# Reading an antibody interface with a carrot H15 domain

A lone histidine sits beside a tyrosine at the end of a helix in the target, an H15 domain-containing protein from carrot (Daucus carota subsp. sativus). The binder facing it is an antibody Fv.

Target sequence: MVLMMNAQPSNYKEPSRPSYEEMICQAISSLNNKNGSSSTAIAKFIQKHYGRLPNNSRKKLLGRLKKLVASNKLVRVKNSFKLPP

Starting design: VH: QVQLQQSGPRLVRPSQTLSLTCAISGDSISSDDRAFSWIRQSPSRGLEWLGRTFPLSPEDNEYAVSVKSRITVNPDTSRNQFTLQLNSVTPEDTALYYCARTHYAGGGGLLDYWGQGTLVTVSS VL: QSALTQPASVSGSPGQSITISCTGTSSDIGKYNFVTWYQQHPDKAPKVLLYYVSRRRSGVSSRFSGSKSGNTASLTISGLQAEDQADYHCSSAASDASWVFGGGTKLTVL

All structures and outcomes here are computed, and none has been confirmed by experiment. Numbering runs sequentially along each chain. Binder residues are marked VH or VL, and unmarked residues belong to the target. Each mutant is compared with the parent sequence, the best design so far.

## VL N33L

VL Asn33, in CDR-L1, rests against Gln26 and hydrogen-bonds to it through its own backbone. Where does N33L belong: stronger binder, weaker binder or no change?

No change is predicted. Leucine keeps the packing without the bond, and VH Asp60 gains a salt bridge to Arg52, which may compensate.

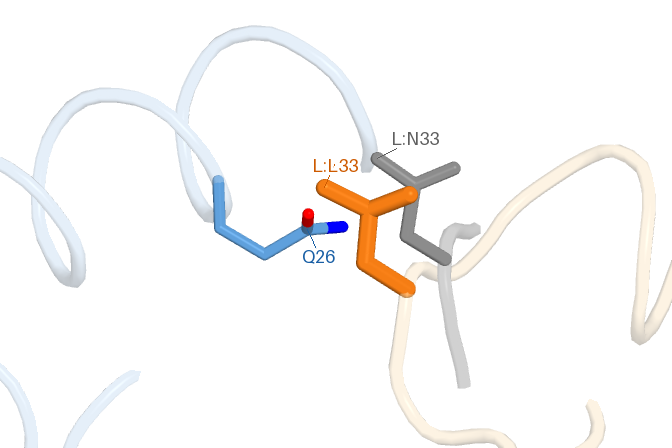
VL N33L is shown beside Gln26, with the old side chain gray, the new one orange and the target blue. Here and below, any dashes link polar atoms that lie close in one sampled model; the discussion ignores those that don't recur across predictions.

## VH H103R

VH His103, in CDR-H3, lies against Pro15 and hydrogen-bonds to its backbone. If the binder carried H103R, would binding get stronger?

No, predicted binding stays about the same. The pose shifts and arginine forms a salt bridge with Glu14, apparently an even trade for the Pro15 contacts.

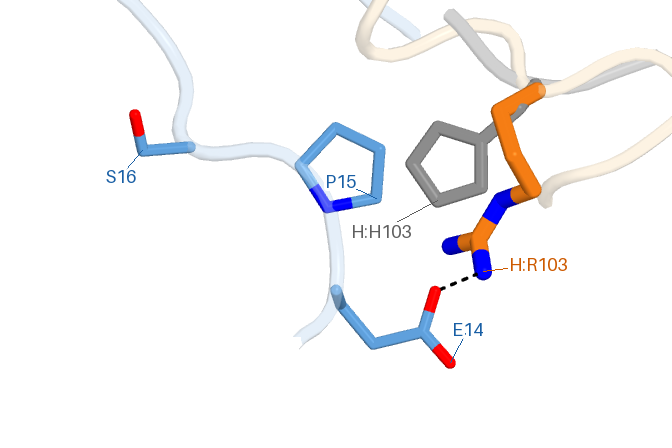
VH H103R is shown with Glu14, Pro15 and Ser16.

## VH D32N + VL K31R

The backbone of VH Asp32, in CDR-H1, hydrogen-bonds to Arg17, and that of VL Lys31, in CDR-L1, to Ser30. Is this pair likely to reinforce the interaction?

Yes, it is predicted to, and the mutant becomes the parent sequence. VL Arg31 adds a hydrogen bond to the Ser30 backbone, while VH Asn32 only grazes Arg17 and Arg52. The added bond may help, but neither change is tested alone.

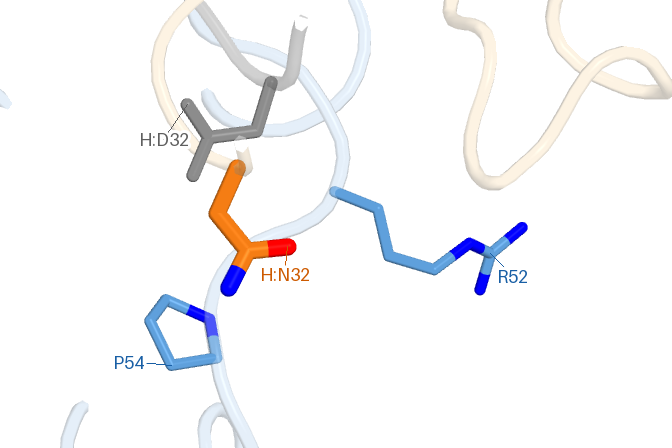
VH D32N is shown with Arg52 and Pro54.

## VH R34H + VH G107L + VL R55H

VH Arg34 (CDR-H1) forms a salt bridge with Glu14, as VL Arg55 (CDR-L2) does with Glu22. VH Gly107 (CDR-H3) brushes His49 and Tyr50. Is this mutant stronger, weaker or unchanged?

Far weaker, by prediction, and no reliable pose emerges. Mostly neutral histidines probably replace the charges poorly, and leucine may crowd the loop.

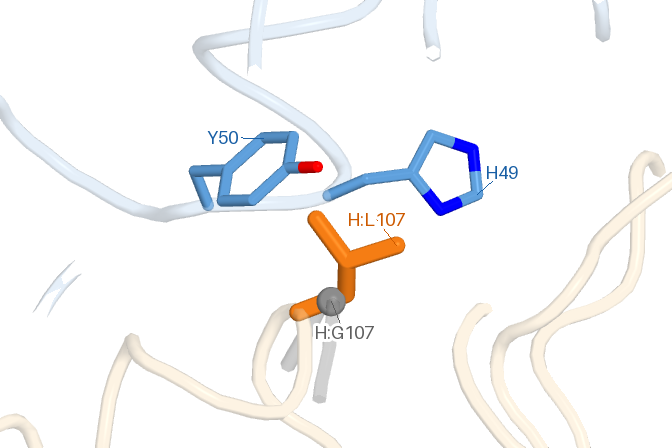
VH G107L is shown with His49 and Tyr50.

## VH H103G

VH His103 still packs against Pro15 and bonds to its backbone. Would binding strengthen with glycine there?

No, it is predicted to weaken greatly, and the binder cannot be placed with confidence. Since arginine is tolerated, the position seems to need a substantial side chain, to reach the target or steady the loop.

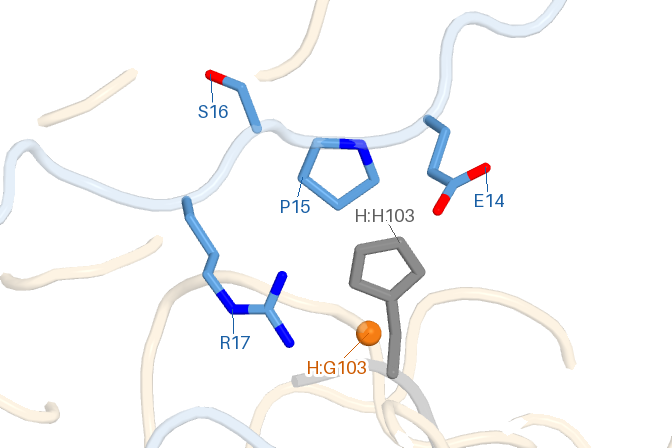
VH H103G is shown with the target stretch from Glu14 to Arg17.

## VH R34K + VH G107E

VH Arg34 pairs with Glu14, and VH Gly107 skims His49 and Tyr50. Are lysine and glutamate likely to reinforce the interaction?

No, it is predicted to be badly undermined, with no trustworthy pose. Lysine keeps the charge, so arginine's shape may matter, or VH position 107 may lack room for a side chain. These positions only ever change together, leaving the cause open.

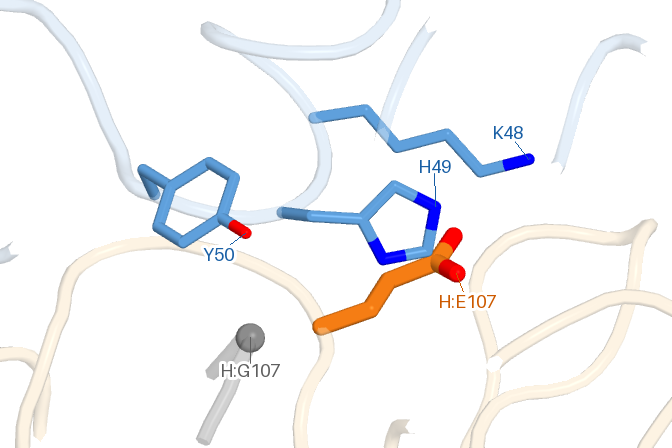
VH G107E, laid onto the earlier design's pose, is shown with Lys48, His49 and Tyr50.

## VL R57P

VL Arg57, in CDR-L2, leans on Tyr12 and hydrogen-bonds to it. Does R57P make a stronger binder, a weaker one or no difference?

A stronger one is predicted, and it becomes the parent sequence. Proline keeps only the packing, while VH Asp112 settles against Tyr12 and VH His103 against Glu14. Its rigid ring may suit the aromatic surface and hold the loop in a useful shape.

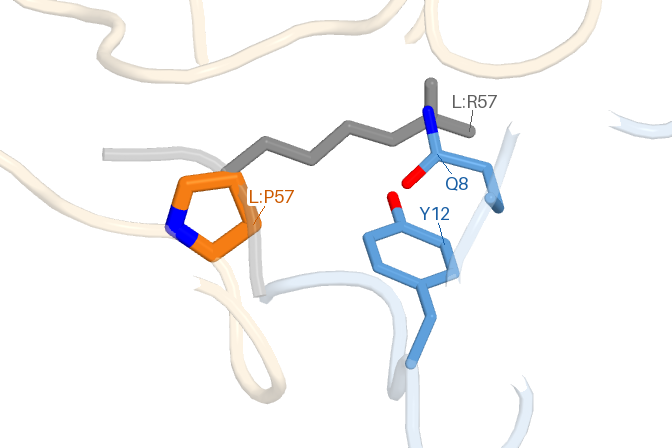
VL R57P is shown with Gln8 and Tyr12.

## VH H103Y + VH Y104M + VL S58Q

In CDR-H3, VH His103 covers Glu14 and Pro15, and VH Tyr104 meets Arg17, Tyr50 and Gly51. VL Ser58 (CDR-L2) hydrogen-bonds to the backbone at Asn11 and Lys13. With these changes, would binding get stronger?

Yes, predicted binding strengthens, and all three join the parent sequence. VH Tyr103 preserves the histidine's contacts, VH Met104 lies across His49, Tyr50 and Gly51, and VL Gln58 keeps the Asn11 bond while resting on Lys13. VH Asn32 also gains a backbone hydrogen bond with Arg52. Flexible methionine may fit the helix end better, though the credit belongs to the set.

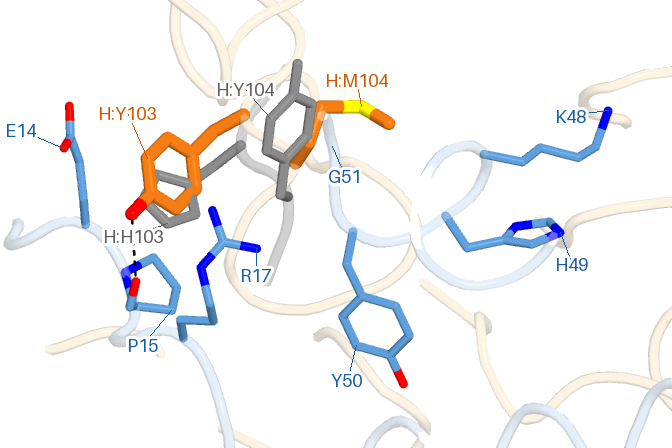
VH H103Y + VH Y104M is shown with Glu14, Pro15, His49, Tyr50 and nearby target residues.

## VH G106F + VL Y32T

VH Gly106, in CDR-H3, lightly touches Pro15, Ser16, Pro18 and Tyr50. VL Tyr32, in CDR-L1, packs against Ser30 and Phe45. Is this pair likely to reinforce the interaction?

No, a large loss is predicted. Phenylalanine reaches Pro15 and Pro18, but threonine loses Phe45, and VH hydrogen bonds to Gln47, Lys48 and Arg52 disappear. The new packing apparently cannot repay those losses.

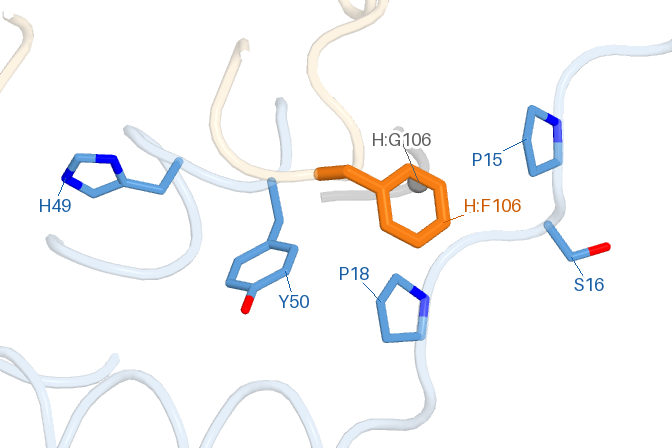
VH G106F is shown with Pro15, Pro18 and Tyr50, the old binder laid onto the new pose.

## VH S57D + VH R101Y + VH Y113N

VH Ser57 (CDR-H2) hydrogen-bonds to Arg52. In CDR-H3, VH Arg101 forms a salt bridge with Glu14 and VH Tyr113 rests on Tyr12. Which bin fits this mutant: stronger, weaker or unchanged?

Much weaker, as computed. Aspartate scarcely reaches Arg52 despite its opposite charge, and the other new residues make no lasting target contact. Losing a salt bridge and aromatic packing together is a plausible cause.

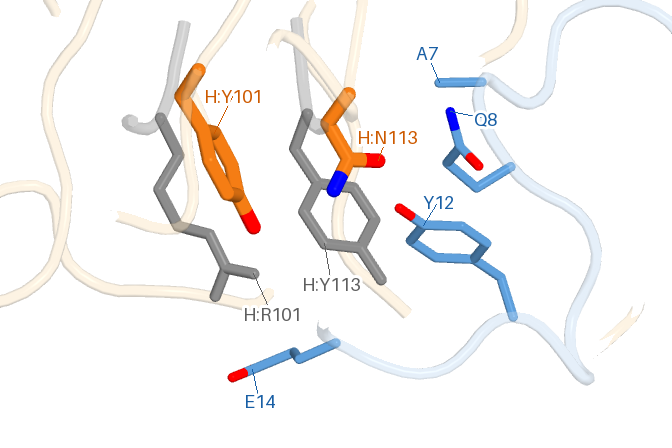
VH R101Y + VH Y113N is shown with Ala7, Gln8, Tyr12 and Glu14.

## VH Y103V + VL R55K + VL Q58S

VH Tyr103 holds Glu14 and Pro15, VL Arg55 pairs with Glu22, and VL Gln58 meets Asn11 and Lys13. Would these changes strengthen binding?

No, it is expected to weaken instead. Valine still packs but cannot hydrogen-bond to the Pro15 backbone, and lysine hardly contacts Glu22. Serine regains its earlier backbone bonds. Shorter reach at the first two positions may explain the decline.

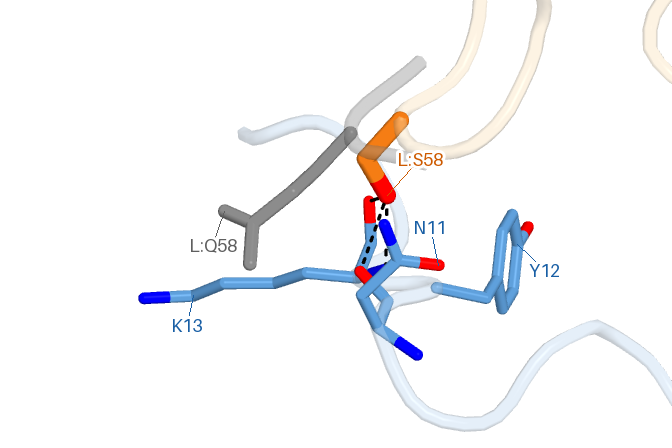
VL Q58S is shown with Asn11, Tyr12 and Lys13.

## VH Y103H + VH A105T

VH Tyr103 bonds to the Pro15 backbone, and nearby VH Ala105 touches Arg17. Are histidine and threonine likely to reinforce the interaction?

No, the modelled interaction is undermined. Histidine bonds to Glu14, while threonine takes over the Pro15 bond and still touches Arg17. Hydrogen bonds to Gln47 and Asn11 vanish elsewhere, but the contacts do not clearly explain the result.

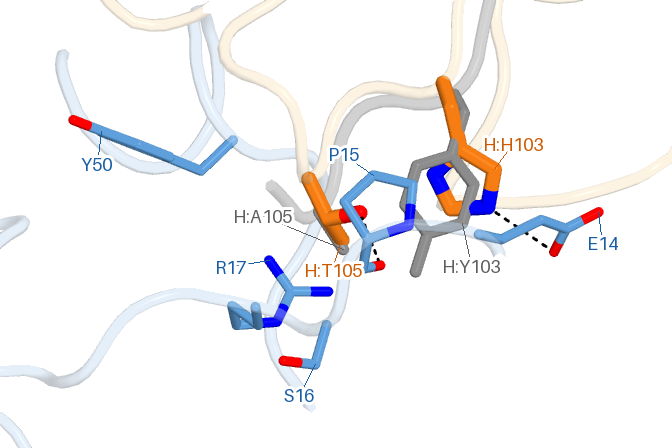
VH Y103H + VH A105T is shown with Glu14, Pro15, Arg17 and Tyr50.

## VH D60S

VH Asp60, in CDR-H2, hydrogen-bonds to Gln47 and forms a salt bridge with Arg52. Is D60S stronger, weaker or no different?

Essentially no different in the prediction, so the parent sequence stays. Serine makes no stable target contact. Perhaps the aspartate's bonds barely repay the cost of shedding water.

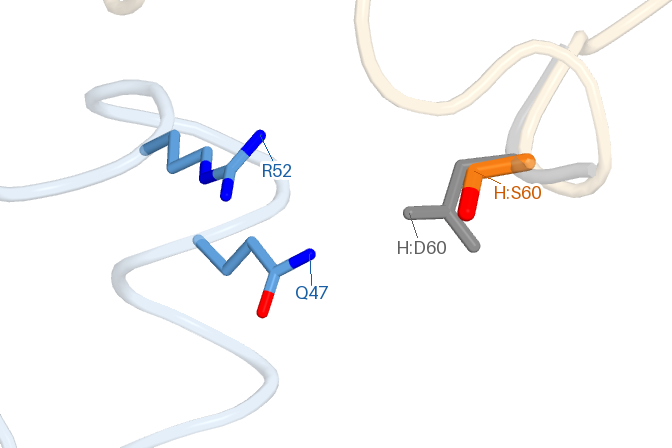
VH D60S is shown with Gln47 and Arg52.

## VH G106L

VH Gly106 sits just within reach of Pro15, Ser16, Pro18 and Tyr50. If the binder carried leucine there, would binding get stronger?

No, predicted binding weakens. Leucine packs against Pro15, but hydrogen bonds to Asn11, Gln47 and Lys48 are lost. As in the phenylalanine mutant, bulk here may push other parts of the binder out of position.

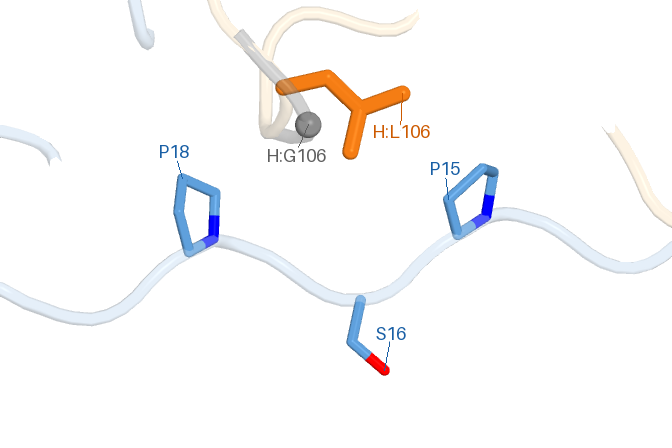
VH G106L is shown with Pro15, Ser16 and Pro18.

## VH A105W + VH D112Y + VL F34L

In CDR-H3, VH Ala105 touches Arg17 and VH Asp112 hydrogen-bonds to Tyr12. VL Phe34 (CDR-L1) nestles among Gln26, Phe45, His49 and Tyr50. Is this set likely to reinforce the interaction?

No, predicted binding falls sharply, leaving no dependable pose to inspect. Crowding in CDR-H3 and a poorly filled aromatic cluster are both possible causes.

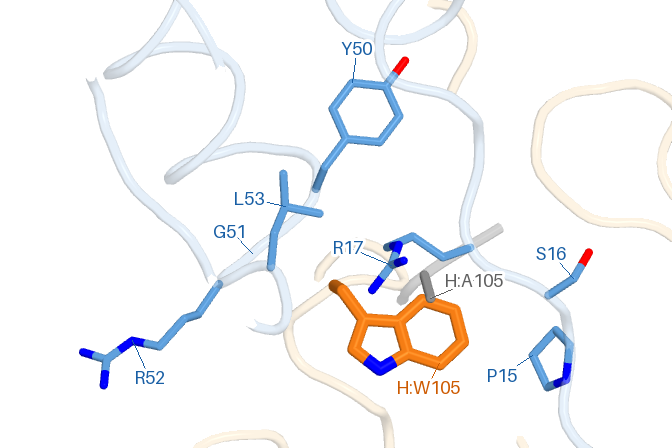
VH A105W is shown with Pro15, Arg17, Tyr50 and neighbouring target residues.

## The resulting design and what the target favors

The best design carries VH D32N + H103Y + Y104M and VL K31R + R57P + S58Q. It is predicted to bind far better than the start, with a confidently modelled interface.

Final design: VH: QVQLQQSGPRLVRPSQTLSLTCAISGDSISSNDRAFSWIRQSPSRGLEWLGRTFPLSPEDNEYAVSVKSRITVNPDTSRNQFTLQLNSVTPEDTALYYCARTYMAGGGGLLDYWGQGTLVTVSS VL: QSALTQPASVSGSPGQSITISCTGTSSDIGRYNFVTWYQQHPDKAPKVLLYYVSRRPQGVSSRFSGSKSGNTASLTISGLQAEDQADYHCSSAASDASWVFGGGTKLTVL

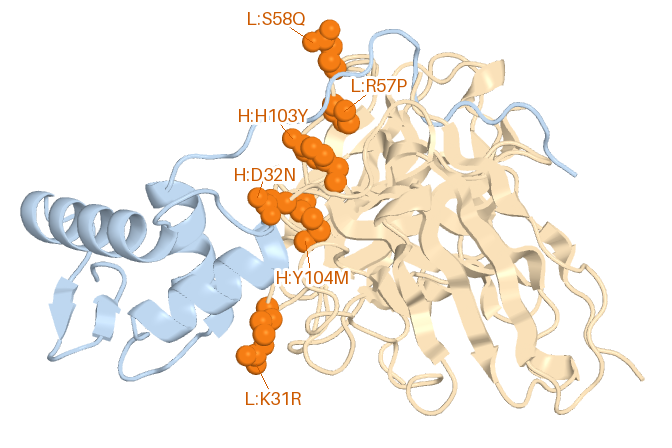
The whole complex shows the target in pale blue and the binder in pale orange, with side chains that differ from the start as orange spheres.

Along the target's loop, the predictions favor VH Arg34 and VH Arg101 opposite Glu14, and a large hydrogen-bonding side chain such as VH Tyr103 at Pro15. Tyr12 is best served by VL Pro57, alongside VH Asp112 and VH Tyr113.

On the helices, they favor aromatic VL Tyr32 and VL Phe34 around Phe45, VH Met104 over His49 and Tyr50, VL Arg31 at Ser30 and VL Arg55 at Glu22. Most of these preferences come from grouped changes, so their individual weights remain uncertain.

VL Asn33 and VH Asp60 each tolerate the replacement tried. The predictions argue against stripping the side chain from VH position 103, giving up the arginines that face target glutamates, or adding bulk at VH Gly106 and possibly VH Gly107.